Antibody Fv variants against a bacterial NifU C-terminal domain protein

Target, a bacterial NIF system FeS cluster assembly NifU C-terminal domain-containing protein: MEEQSEQVQEVLSKLRPFLLRDGGDVELVDVEDGIVRLRLMGACGNCPSSTITLKAGIERALMAEVPGVTEIEQVF

Starting Fv: VH: QITLKESGPTLVKPTQTLTLTCTFSGFSLSNSAILLSWIRQPPGKALEWLALISALDNKHNNPSLKSRLTVTKDTSKNQVVLTMTNMDPVDTATYYCARMDPFIAFDYWGQGTLVTVSS VL: DIQMTQSPSSLSTSVGDRVTITCRASQGIDSRLAWYQQKPGKAPKLLIYEASNLQSGVASRFSGSGSGTDFTFTISSLQPEDVATYFCQQDKIIPYTFGQGTKLEIK

Backbone model:
């Protein structure tokens, strides 16, 4: 649990330059049963298409890097 | 500016091991979420994804080739190496390295290198 | 593995015509689909990502739509330089898979 959380945080830190490029940011809420819960923030927080693209990109990176991650959930 | 270039032998004999090197510039695998993949295309046929390696050194191989493929990286040299064992004439293809920005897709490709497997 | 099936396999049409190519995934892939252009002897070039997003530097006559299993790629007005083979590719599930391609020619 805590080890997986640390792995997730490491990946998110590597993603921040890409997110900040588009005026966005991300906060980890928790990791439970392979589900990573995130809060997406920033200039395009009210742009549904931008949020979908950001979520997909974060999911792609996390599933490649962190064993056991199967799903990303956005928390508001 | 982002570039990738494949290098290695263009002719191998059946049963030999192929080693290809992708040398890249303009981005880093050590401090990024970029994924680097090997993809091949037999002459006149569809592209086939082979393997990827991530910045955290996680590796994924196409299950159809799993035990034949090894991918390693040397971030100090900006290189990723594909090793593929037990080559067969059906493995004749152009081999590409390509980077994937996780928020985009395969946005940069090398020019490819044709590898012919023949006696 | 997710099989990607394109239609048609080849197409011959005139400059200025609207071109439509479809791609079907064997199971749902959300919007995790990209379109590439490949000219003979060259590497693929990314045109569309995440089903509908135009890649930077790509002409606006190219577009994409769809989600789930059915996807469409459109060239609004065919130009001579668009002669190429076009591929779809899913990135939802490893192994990533490509469609067999659609060869586009000008009559």
């Amino acid at each position: 649990m805590e080890e997986q959380s640390e792995q997730v945080q490491e990946v998110l830190s590597k993603l921040r330059p890409f997110l900040l490029r588009d005026g966005g940011d991300v906060e980890l809420v928790d990791v439970e049963d392979g589900i990573v819960r995130l809060r997406l923030m920033g200039a395009c927080g009210n742009c549904p298409s931008s949020t979908i693209t950001l979520k997909a990109g974060i999911e792609r990176a996390l599933m490649a890097e962190v064993p056991g991650v199967t799903e990303i959930e956005q928390v508001f | 500016q982002i570039t990738l270039k494949e290098s290695g032998p263009t002719l191998v004999k059946p049963t030999q091991t192929l080693t290809l090197t992708c040398t890249f510039s303009g981005f880093s695998l050590s401090n990024s979420a970029i994924l680097l993949s090997w993809i091949r295309q037999p002459p006149g046929k569809a592209l086939e994804w082979l393997a990827l390696i991530s910045a955290l050194d996680n590796k994924h191989n196409n299950p159809s080739l799993k035990s034949r493929l090894t991918v390693t990286k040397d971030t100090s040299k900006n290189q990723v190496v594909l090793t593929m064992t037990n080559m067969d004439p059906v493995d004749t293809a152009t081999y590409y390295c390509a980077r994937m920005d996780p928020f985009i897709a395969f946005d940069y490709w090398g020019q490819g290198t044709l590898v012919t497997v023949s006696s | 593995d997710i099989q990607m099936t394109q239609s048609p396999s080849s197409l011959s049409t005139s400059v200025g015509d609207r071109v439509t190519i479809t791609c079907r995934a064997s199971q749902g892939i959300d919007s995790r689909l990209a379109w590439y252009q490949q000219k003979p002897g060259k590497a693929p070039k990314l045109l569309i990502y995440e089903a509908s997003n135009l890649q930077s530097g790509v002409a606006s006559r190219f577009s994409g739509s769809g989600s789930g299993t059915d996807f469409t790629f459109t060239i609004s007005s065919l130009q001579p330089e668009d002669v190429a083979t076009y591929f779809c590719q899913q990135d939802k599930i490893i192994p990533y898979t490509f469609g067999q391609g659609t060869k586009l020619e000008i009559k």

The site is helical. Leu15, Phe18, Leu19, Leu54, Gly57 and Ile58 offer a largely nonpolar patch to the heavy chain's CDR-H1 and CDR-H3. Ala64 and Glu65 meet CDR-H2, while Glu59 and Arg60 face the light chain. Antibody residues are marked HC (heavy chain) or LC (light chain) and numbered sequentially along each chain; unmarked residues belong to the target.

All structures and binding effects here are computed predictions, with nothing measured experimentally. Each variant is built on and compared with the reference, meaning the best design so far.

1. HC serine 54 goes to threonine and LC arginine 32 to serine. The original serine hydrogen-bonds to Glu65; the arginine forms a salt bridge with Glu59 but also lies against Arg60. For this variant, the interface is predicted to bind far better, and it becomes the reference. HC Thr54 keeps the hydrogen bond and adds packing against Ala64, while LC Ser32 hydrogen-bonds to Arg60. Relieving repulsion between two arginines probably outweighs the lost salt bridge, though either mutation could supply the gain.

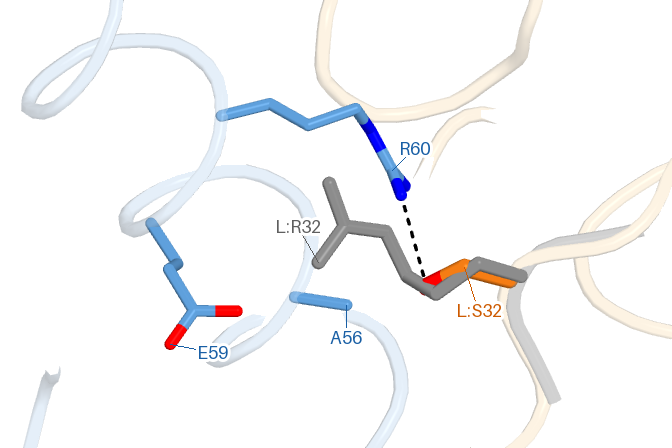
LC arginine 32 to serine beside Ala56, Glu59 and Arg60, with the old side chain gray, the new one orange and target residues blue. In every panel, a dashed line is a polar contact in that particular model; some don't hold up in repeat predictions, and the text doesn't count them.

2. HC asparagine 31 goes to tyrosine, HC phenylalanine 103 to tryptophan and LC glutamate 50 to aspartate. The asparagine grazes Lys14, the phenylalanine sits in the nonpolar patch, and the glutamate touches Thr53 and pairs with Arg60. Relative to the reference, these mutations make the predicted interaction far weaker, so they are dropped. HC Tyr31 finds no lasting contact, HC Trp103 keeps the patch and adds Leu19, and LC Asp50 retains the salt bridge but loses Thr53. These modest contact changes do not explain so large a loss.

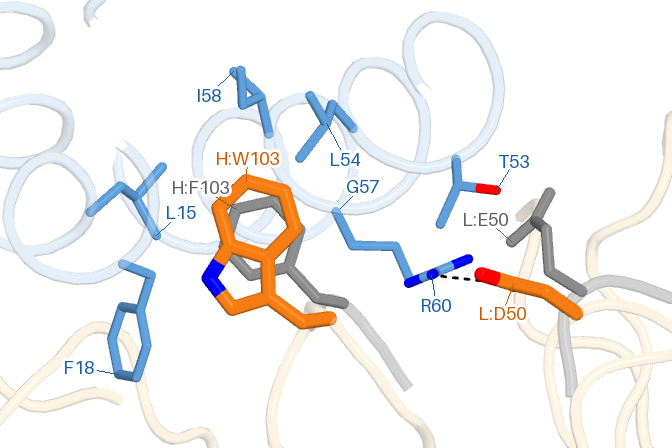
HC phenylalanine 103 to tryptophan and LC glutamate 50 to aspartate, with Leu15, Phe18, Thr53, Ile58 and Arg60.

3. HC proline 102 goes to aspartate and HC phenylalanine 103 to asparagine. The proline rests on Gly57 and Ala61, its backbone hydrogen-bonded to Arg60, and the phenylalanine covers the nonpolar patch. Predicted binding deteriorates sharply versus the reference, which stays. The complex cannot be placed reliably enough to read new contacts. A plausible cause is the cost of stripping water from polar side chains to set them against a greasy surface.

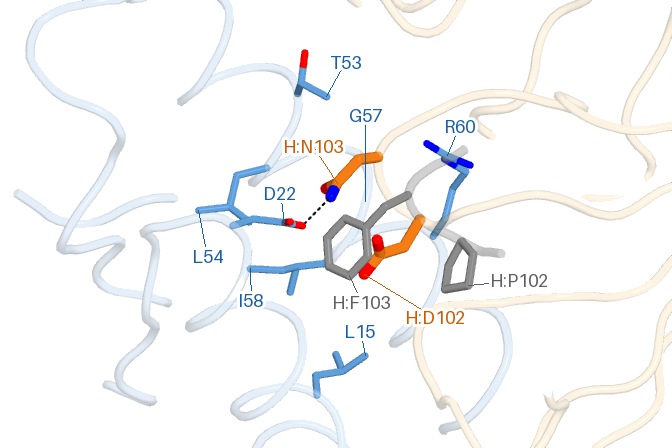
HC proline 102 to aspartate and HC phenylalanine 103 to asparagine, with Leu15, Leu54, Gly57, Ile58 and Arg60.

4. HC proline 102 goes to valine, changing only the residue over Gly57 and Ala61. This variant's interface is predicted to bind better, and it becomes the reference. HC Val102 keeps the proline's contacts and also packs against Arg60. Nearby, HC Asn31 and HC Ala33 pick up Phe18 as HC Phe103 releases it, HC Ala33 leaves Leu15, and HC Ser32 hydrogen-bonds to Glu65. Valine likely suits the shallow surface left by glycine and alanine, and removing the proline ring may let the loops settle differently.

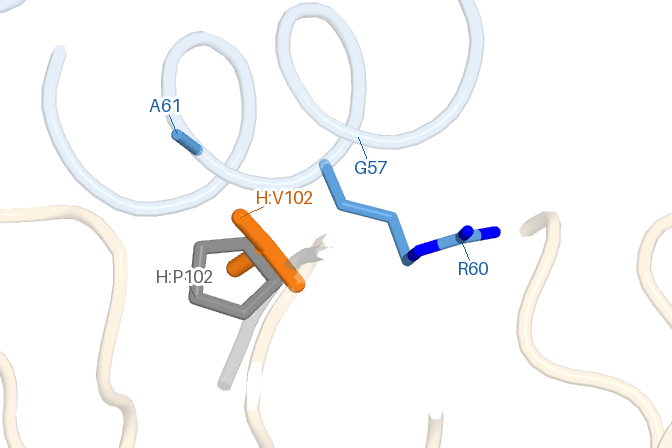
HC proline 102 to valine, with Gly57, Arg60 and Ala61.

5. LC glutamate 50 goes to threonine and LC aspartate 91 to asparagine. Both acids form salt bridges with Arg60. Relative to the reference, the pair makes the modelled interaction neither stronger nor weaker, and is not kept. LC Thr50 only brushes Ile52 and Thr53, LC Asn91 packs against Arg60 and hydrogen-bonds to it, and HC Ser32 gains Leu15. Neutral hydrogen bonding may compensate, since salt bridges pay a large desolvation cost.

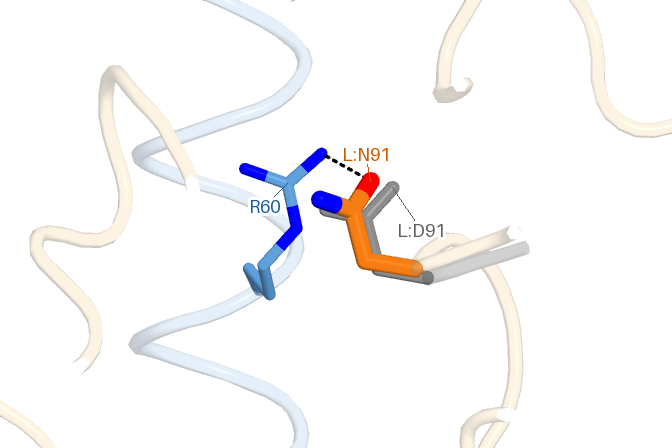
LC aspartate 91 to asparagine, with Arg60.

6. HC asparagine 31 goes to serine, HC serine 32 to isoleucine and HC alanine 33 to valine. The outer two touch Phe18, and the middle one hydrogen-bonds to Glu65. Predicted binding improves over the reference, and all three are carried forward. HC Ile32 lies against Val11, Lys14, Leu15 and Glu65, HC Val33 holds Phe18, and HC Ser31 scarcely reaches it. Elsewhere, HC Leu56 loses Glu10, LC Glu50 touches Thr53, and LC Asp30 approaches the like-charged Glu59. The isoleucine's broad packing is the likeliest benefit, although it is not tested alone.

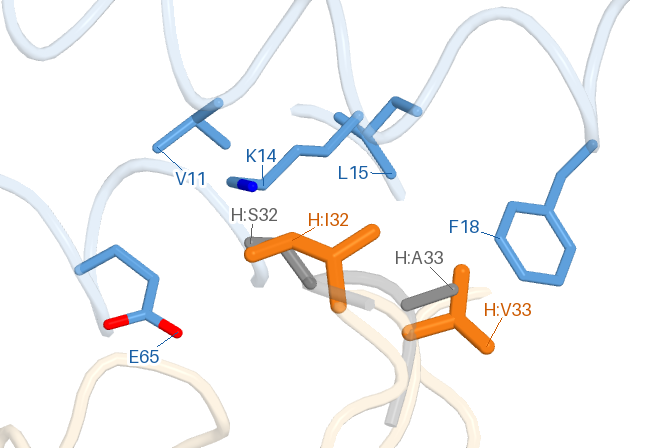
HC serine 32 to isoleucine and HC alanine 33 to valine, with Val11, Lys14, Leu15, Phe18 and Glu65.

7. LC aspartate 91 goes to asparagine by itself. The aspartate meets Arg60 through packing, a backbone hydrogen bond and a salt bridge. For this variant, the interface is expected to bind about the same, so the reference stands. LC Asn91 trades the salt bridge for a hydrogen bond and keeps the rest, suggesting that a neutral polar partner is enough here.

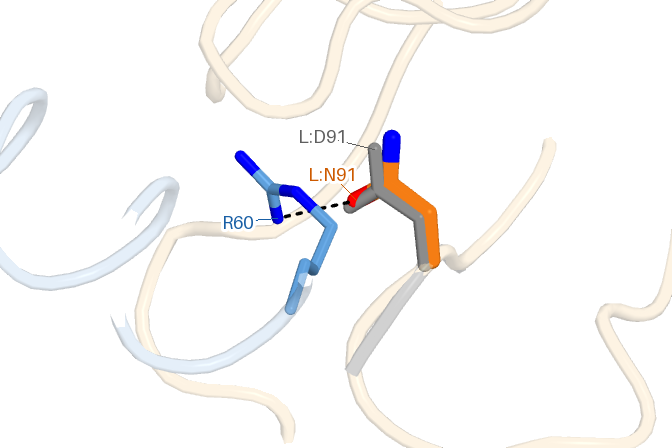
LC aspartate 91 to asparagine, shown beside Arg60.

8. HC isoleucine 32 goes to phenylalanine, LC serine 32 to phenylalanine and LC tyrosine 96 to leucine. The isoleucine spans Val11, Lys14, Leu15 and Glu65, the serine hydrogen-bonds to Arg60, and the tyrosine skims Arg60. Relative to the reference, these mutations make the predicted interaction much weaker, and none is kept. HC Phe32 retains the same neighbours, LC Phe32 presses on Ala56, Glu59 and Arg60, and LC Leu96 has no stable contact. HC Phe103 loses Ile58, LC Glu50 loses Thr53, and LC Asp91 loses its backbone bond to Arg60. The added bulk may be shifting the whole interface.

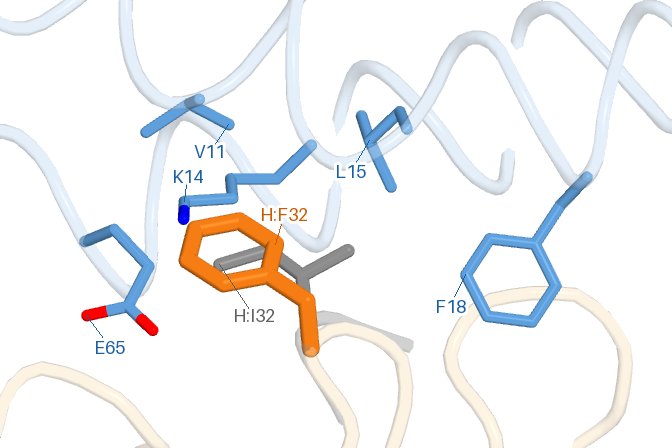
HC isoleucine 32 to phenylalanine, with Val11, Lys14, Leu15, Phe18 and Glu65.

9. HC threonine 54 goes to tryptophan and HC valine 102 to asparagine. The threonine touches Ala64 and hydrogen-bonds to Glu65; the valine covers Gly57, Arg60 and Ala61. Computed binding deteriorates greatly versus the reference, and both are discarded. No dependable arrangement of the complex emerges. Tryptophan could crowd the hydrogen bonds around Glu65, or asparagine could be too polar for its surface.

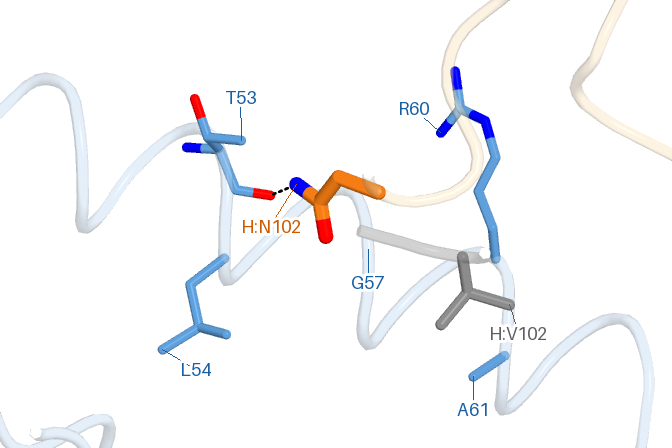
HC valine 102 to asparagine, with Thr53, Leu54, Gly57, Arg60 and Ala61.

10. HC isoleucine 32 goes to phenylalanine and LC tyrosine 96 to phenylalanine. The isoleucine contacts Val11, Lys14, Leu15 and Glu65, while the tyrosine just reaches Arg60. This variant's interface is predicted to bind worse, leaving the reference unchanged. HC Phe32 misses Leu15, HC Leu56 loses Lys14, and LC Phe96 makes no persistent contact. As in variant 8, a rigid ring may fit less well than isoleucine, but both variants also alter LC Tyr96.

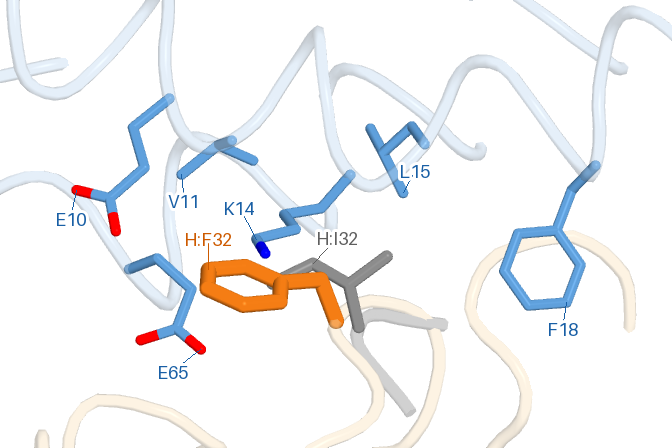
HC isoleucine 32 to phenylalanine, with Glu10, Val11, Lys14, Leu15, Phe18 and Glu65.

11. HC valine 33 goes to leucine, HC threonine 54 to serine and LC asparagine 53 to threonine. The valine touches Phe18, the threonine meets Ala64 and Glu65, and the asparagine hydrogen-bonds to the target's Thr53. Relative to the reference, the predicted interaction is neither stronger nor weaker, and the set is left behind. HC Leu33 keeps Phe18, HC Ser54 keeps only the Glu65 hydrogen bond, and LC Thr53 disengages. That tolerance hints, without proving, that variant 1 owes more to its LC mutation.

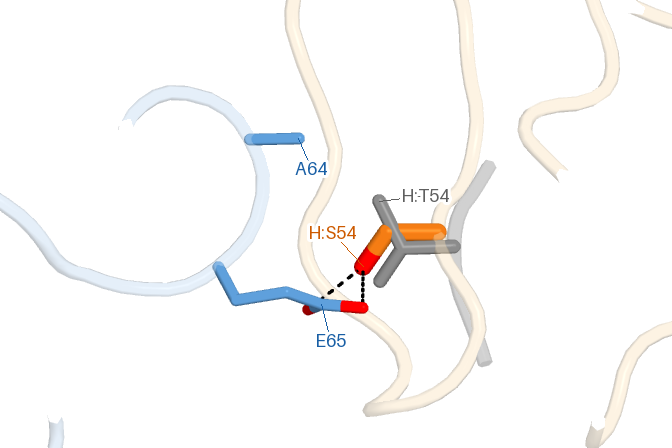
HC threonine 54 to serine, with Ala64 and Glu65.

12. HC serine 30 goes to aspartate, at a position without regular target contact. Predicted binding holds steady versus the reference, which is retained. HC Asp30 finds no partner either, so its charge probably stays in solvent.

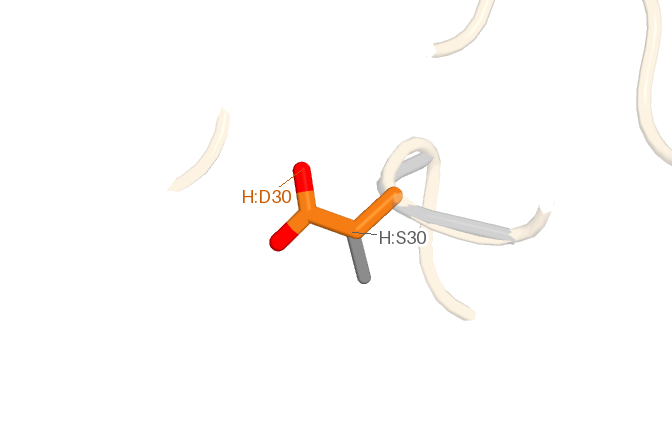
HC serine 30 to aspartate, with no target residue close enough to draw.

13. HC isoleucine 32 goes to glutamine and LC glutamate 50 to isoleucine. The original isoleucine bridges Val11, Lys14, Leu15 and Glu65; the glutamate touches Thr53 and pairs with Arg60. For this variant, the modelled interface binds worse, and it is set aside. HC Gln32 reaches only Lys14, and LC Ile50 rests on Thr53 and Ala56. HC Ile104 gains a backbone hydrogen bond to Arg60, but HC Ala55, LC Ser32 and LC Asn53 all lose hydrogen bonds to the target. Since variant 5 tolerates losing the salt bridge, reduced HC packing or the disturbed polar network seems the likelier cause.

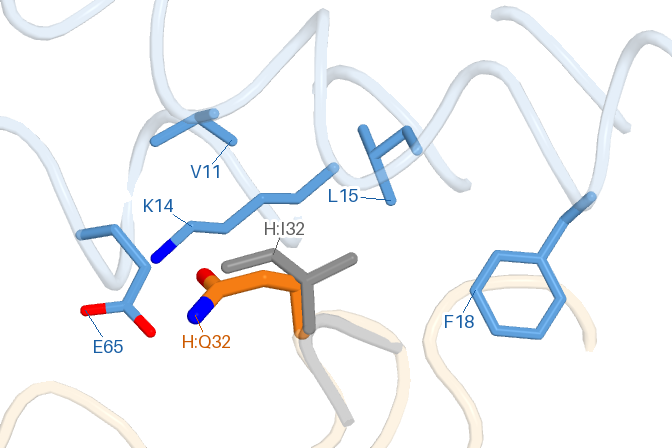
HC isoleucine 32 to glutamine, with Val11, Lys14, Leu15, Phe18 and Glu65.

14. HC serine 31 goes to aspartate, where the serine only grazes Phe18. Relative to the reference, this makes the computed interaction neither stronger nor weaker, so serine stays. HC Asp31 touches Phe18 just as lightly, consistent with a tolerant position on the rim.

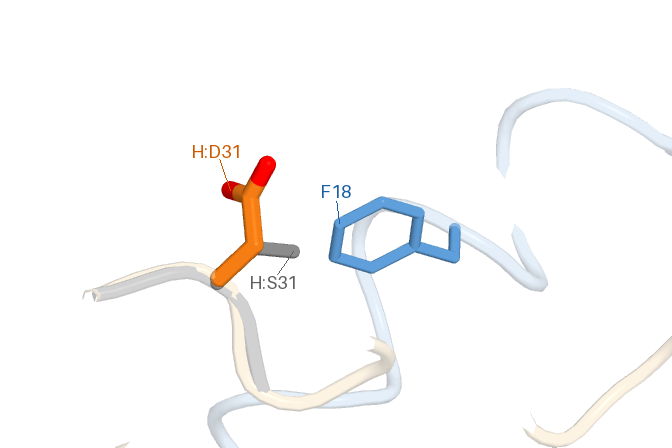
HC serine 31 to aspartate, with Phe18.

15. HC phenylalanine 103 goes to valine, replacing the ring that lies against Leu15, Leu19, Leu54, Gly57 and Ile58. Predicted binding deteriorates versus the reference, so phenylalanine stays. HC Val103 makes only glancing contact with Thr53, Gly57 and Arg60. Valine is hydrophobic but apparently too short to fill this patch.

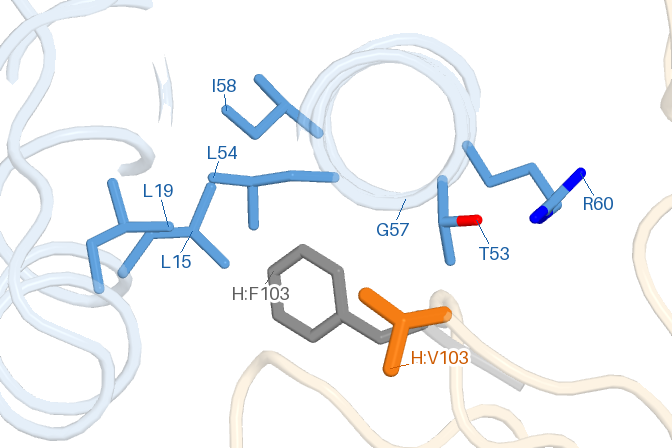
HC phenylalanine 103 to valine, with Leu15, Leu19, Thr53, Leu54, Gly57, Ile58 and Arg60.

The best design overall is variant 6, which includes the mutations from variants 1 and 4 and is predicted to bind far better than the start, with a confidently modelled interface.

Final Fv: VH: QITLKESGPTLVKPTQTLTLTCTFSGFSLSSIVILLSWIRQPPGKALEWLALITALDNKHNNPSLKSRLTVTKDTSKNQVVLTMTNMDPVDTATYYCARMDVFIAFDYWGQGTLVTVSS VL: DIQMTQSPSSLSTSVGDRVTITCRASQGIDSSLAWYQQKPGKAPKLLIYEASNLQSGVASRFSGSGSGTDFTFTISSLQPEDVATYFCQQDKIIPYTFGQGTKLEIK

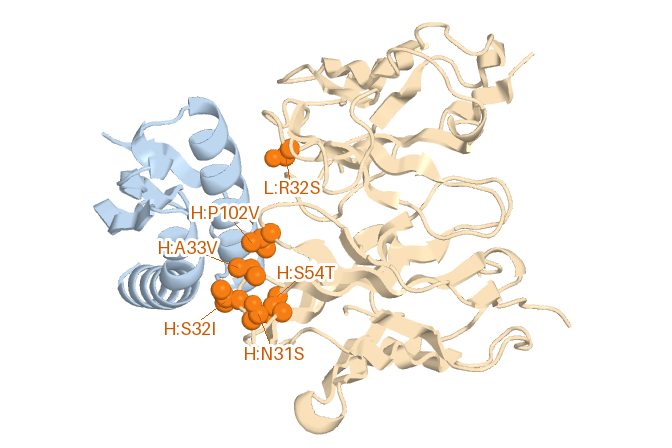
The whole final complex, with the target pale blue, the binder pale orange and side chains that differ from the start as orange spheres.

The predictions favor hydrophobic side chains sized to their surfaces: phenylalanine at HC 103 for the leucine-rich patch, valine at HC 102 over Gly57 and Ala61, and probably isoleucine at HC 32 against Val11 and Leu15. Valine or leucine at HC 33 covers Phe18. Around Ala64 and Glu65, the favored design has a small hydroxyl residue at HC 54, supported by hydrogen bonds from HC Asn58, HC His60 and the backbone of HC Ala55 and HC Leu56.

Around Arg60, they favor polar partners: serine at LC 32 and aspartate or asparagine at LC 91, with the salt bridges apparently optional. HC 30 and HC 31 accept aspartate without predicted benefit. The predictions argue against shrinking HC Phe103 and, less certainly because the mutations come in combinations, against polar residues at HC 102 and HC 103, tryptophan at HC 54 or HC 103, phenylalanine or glutamine at HC 32, and bulk or positive charge at LC 32.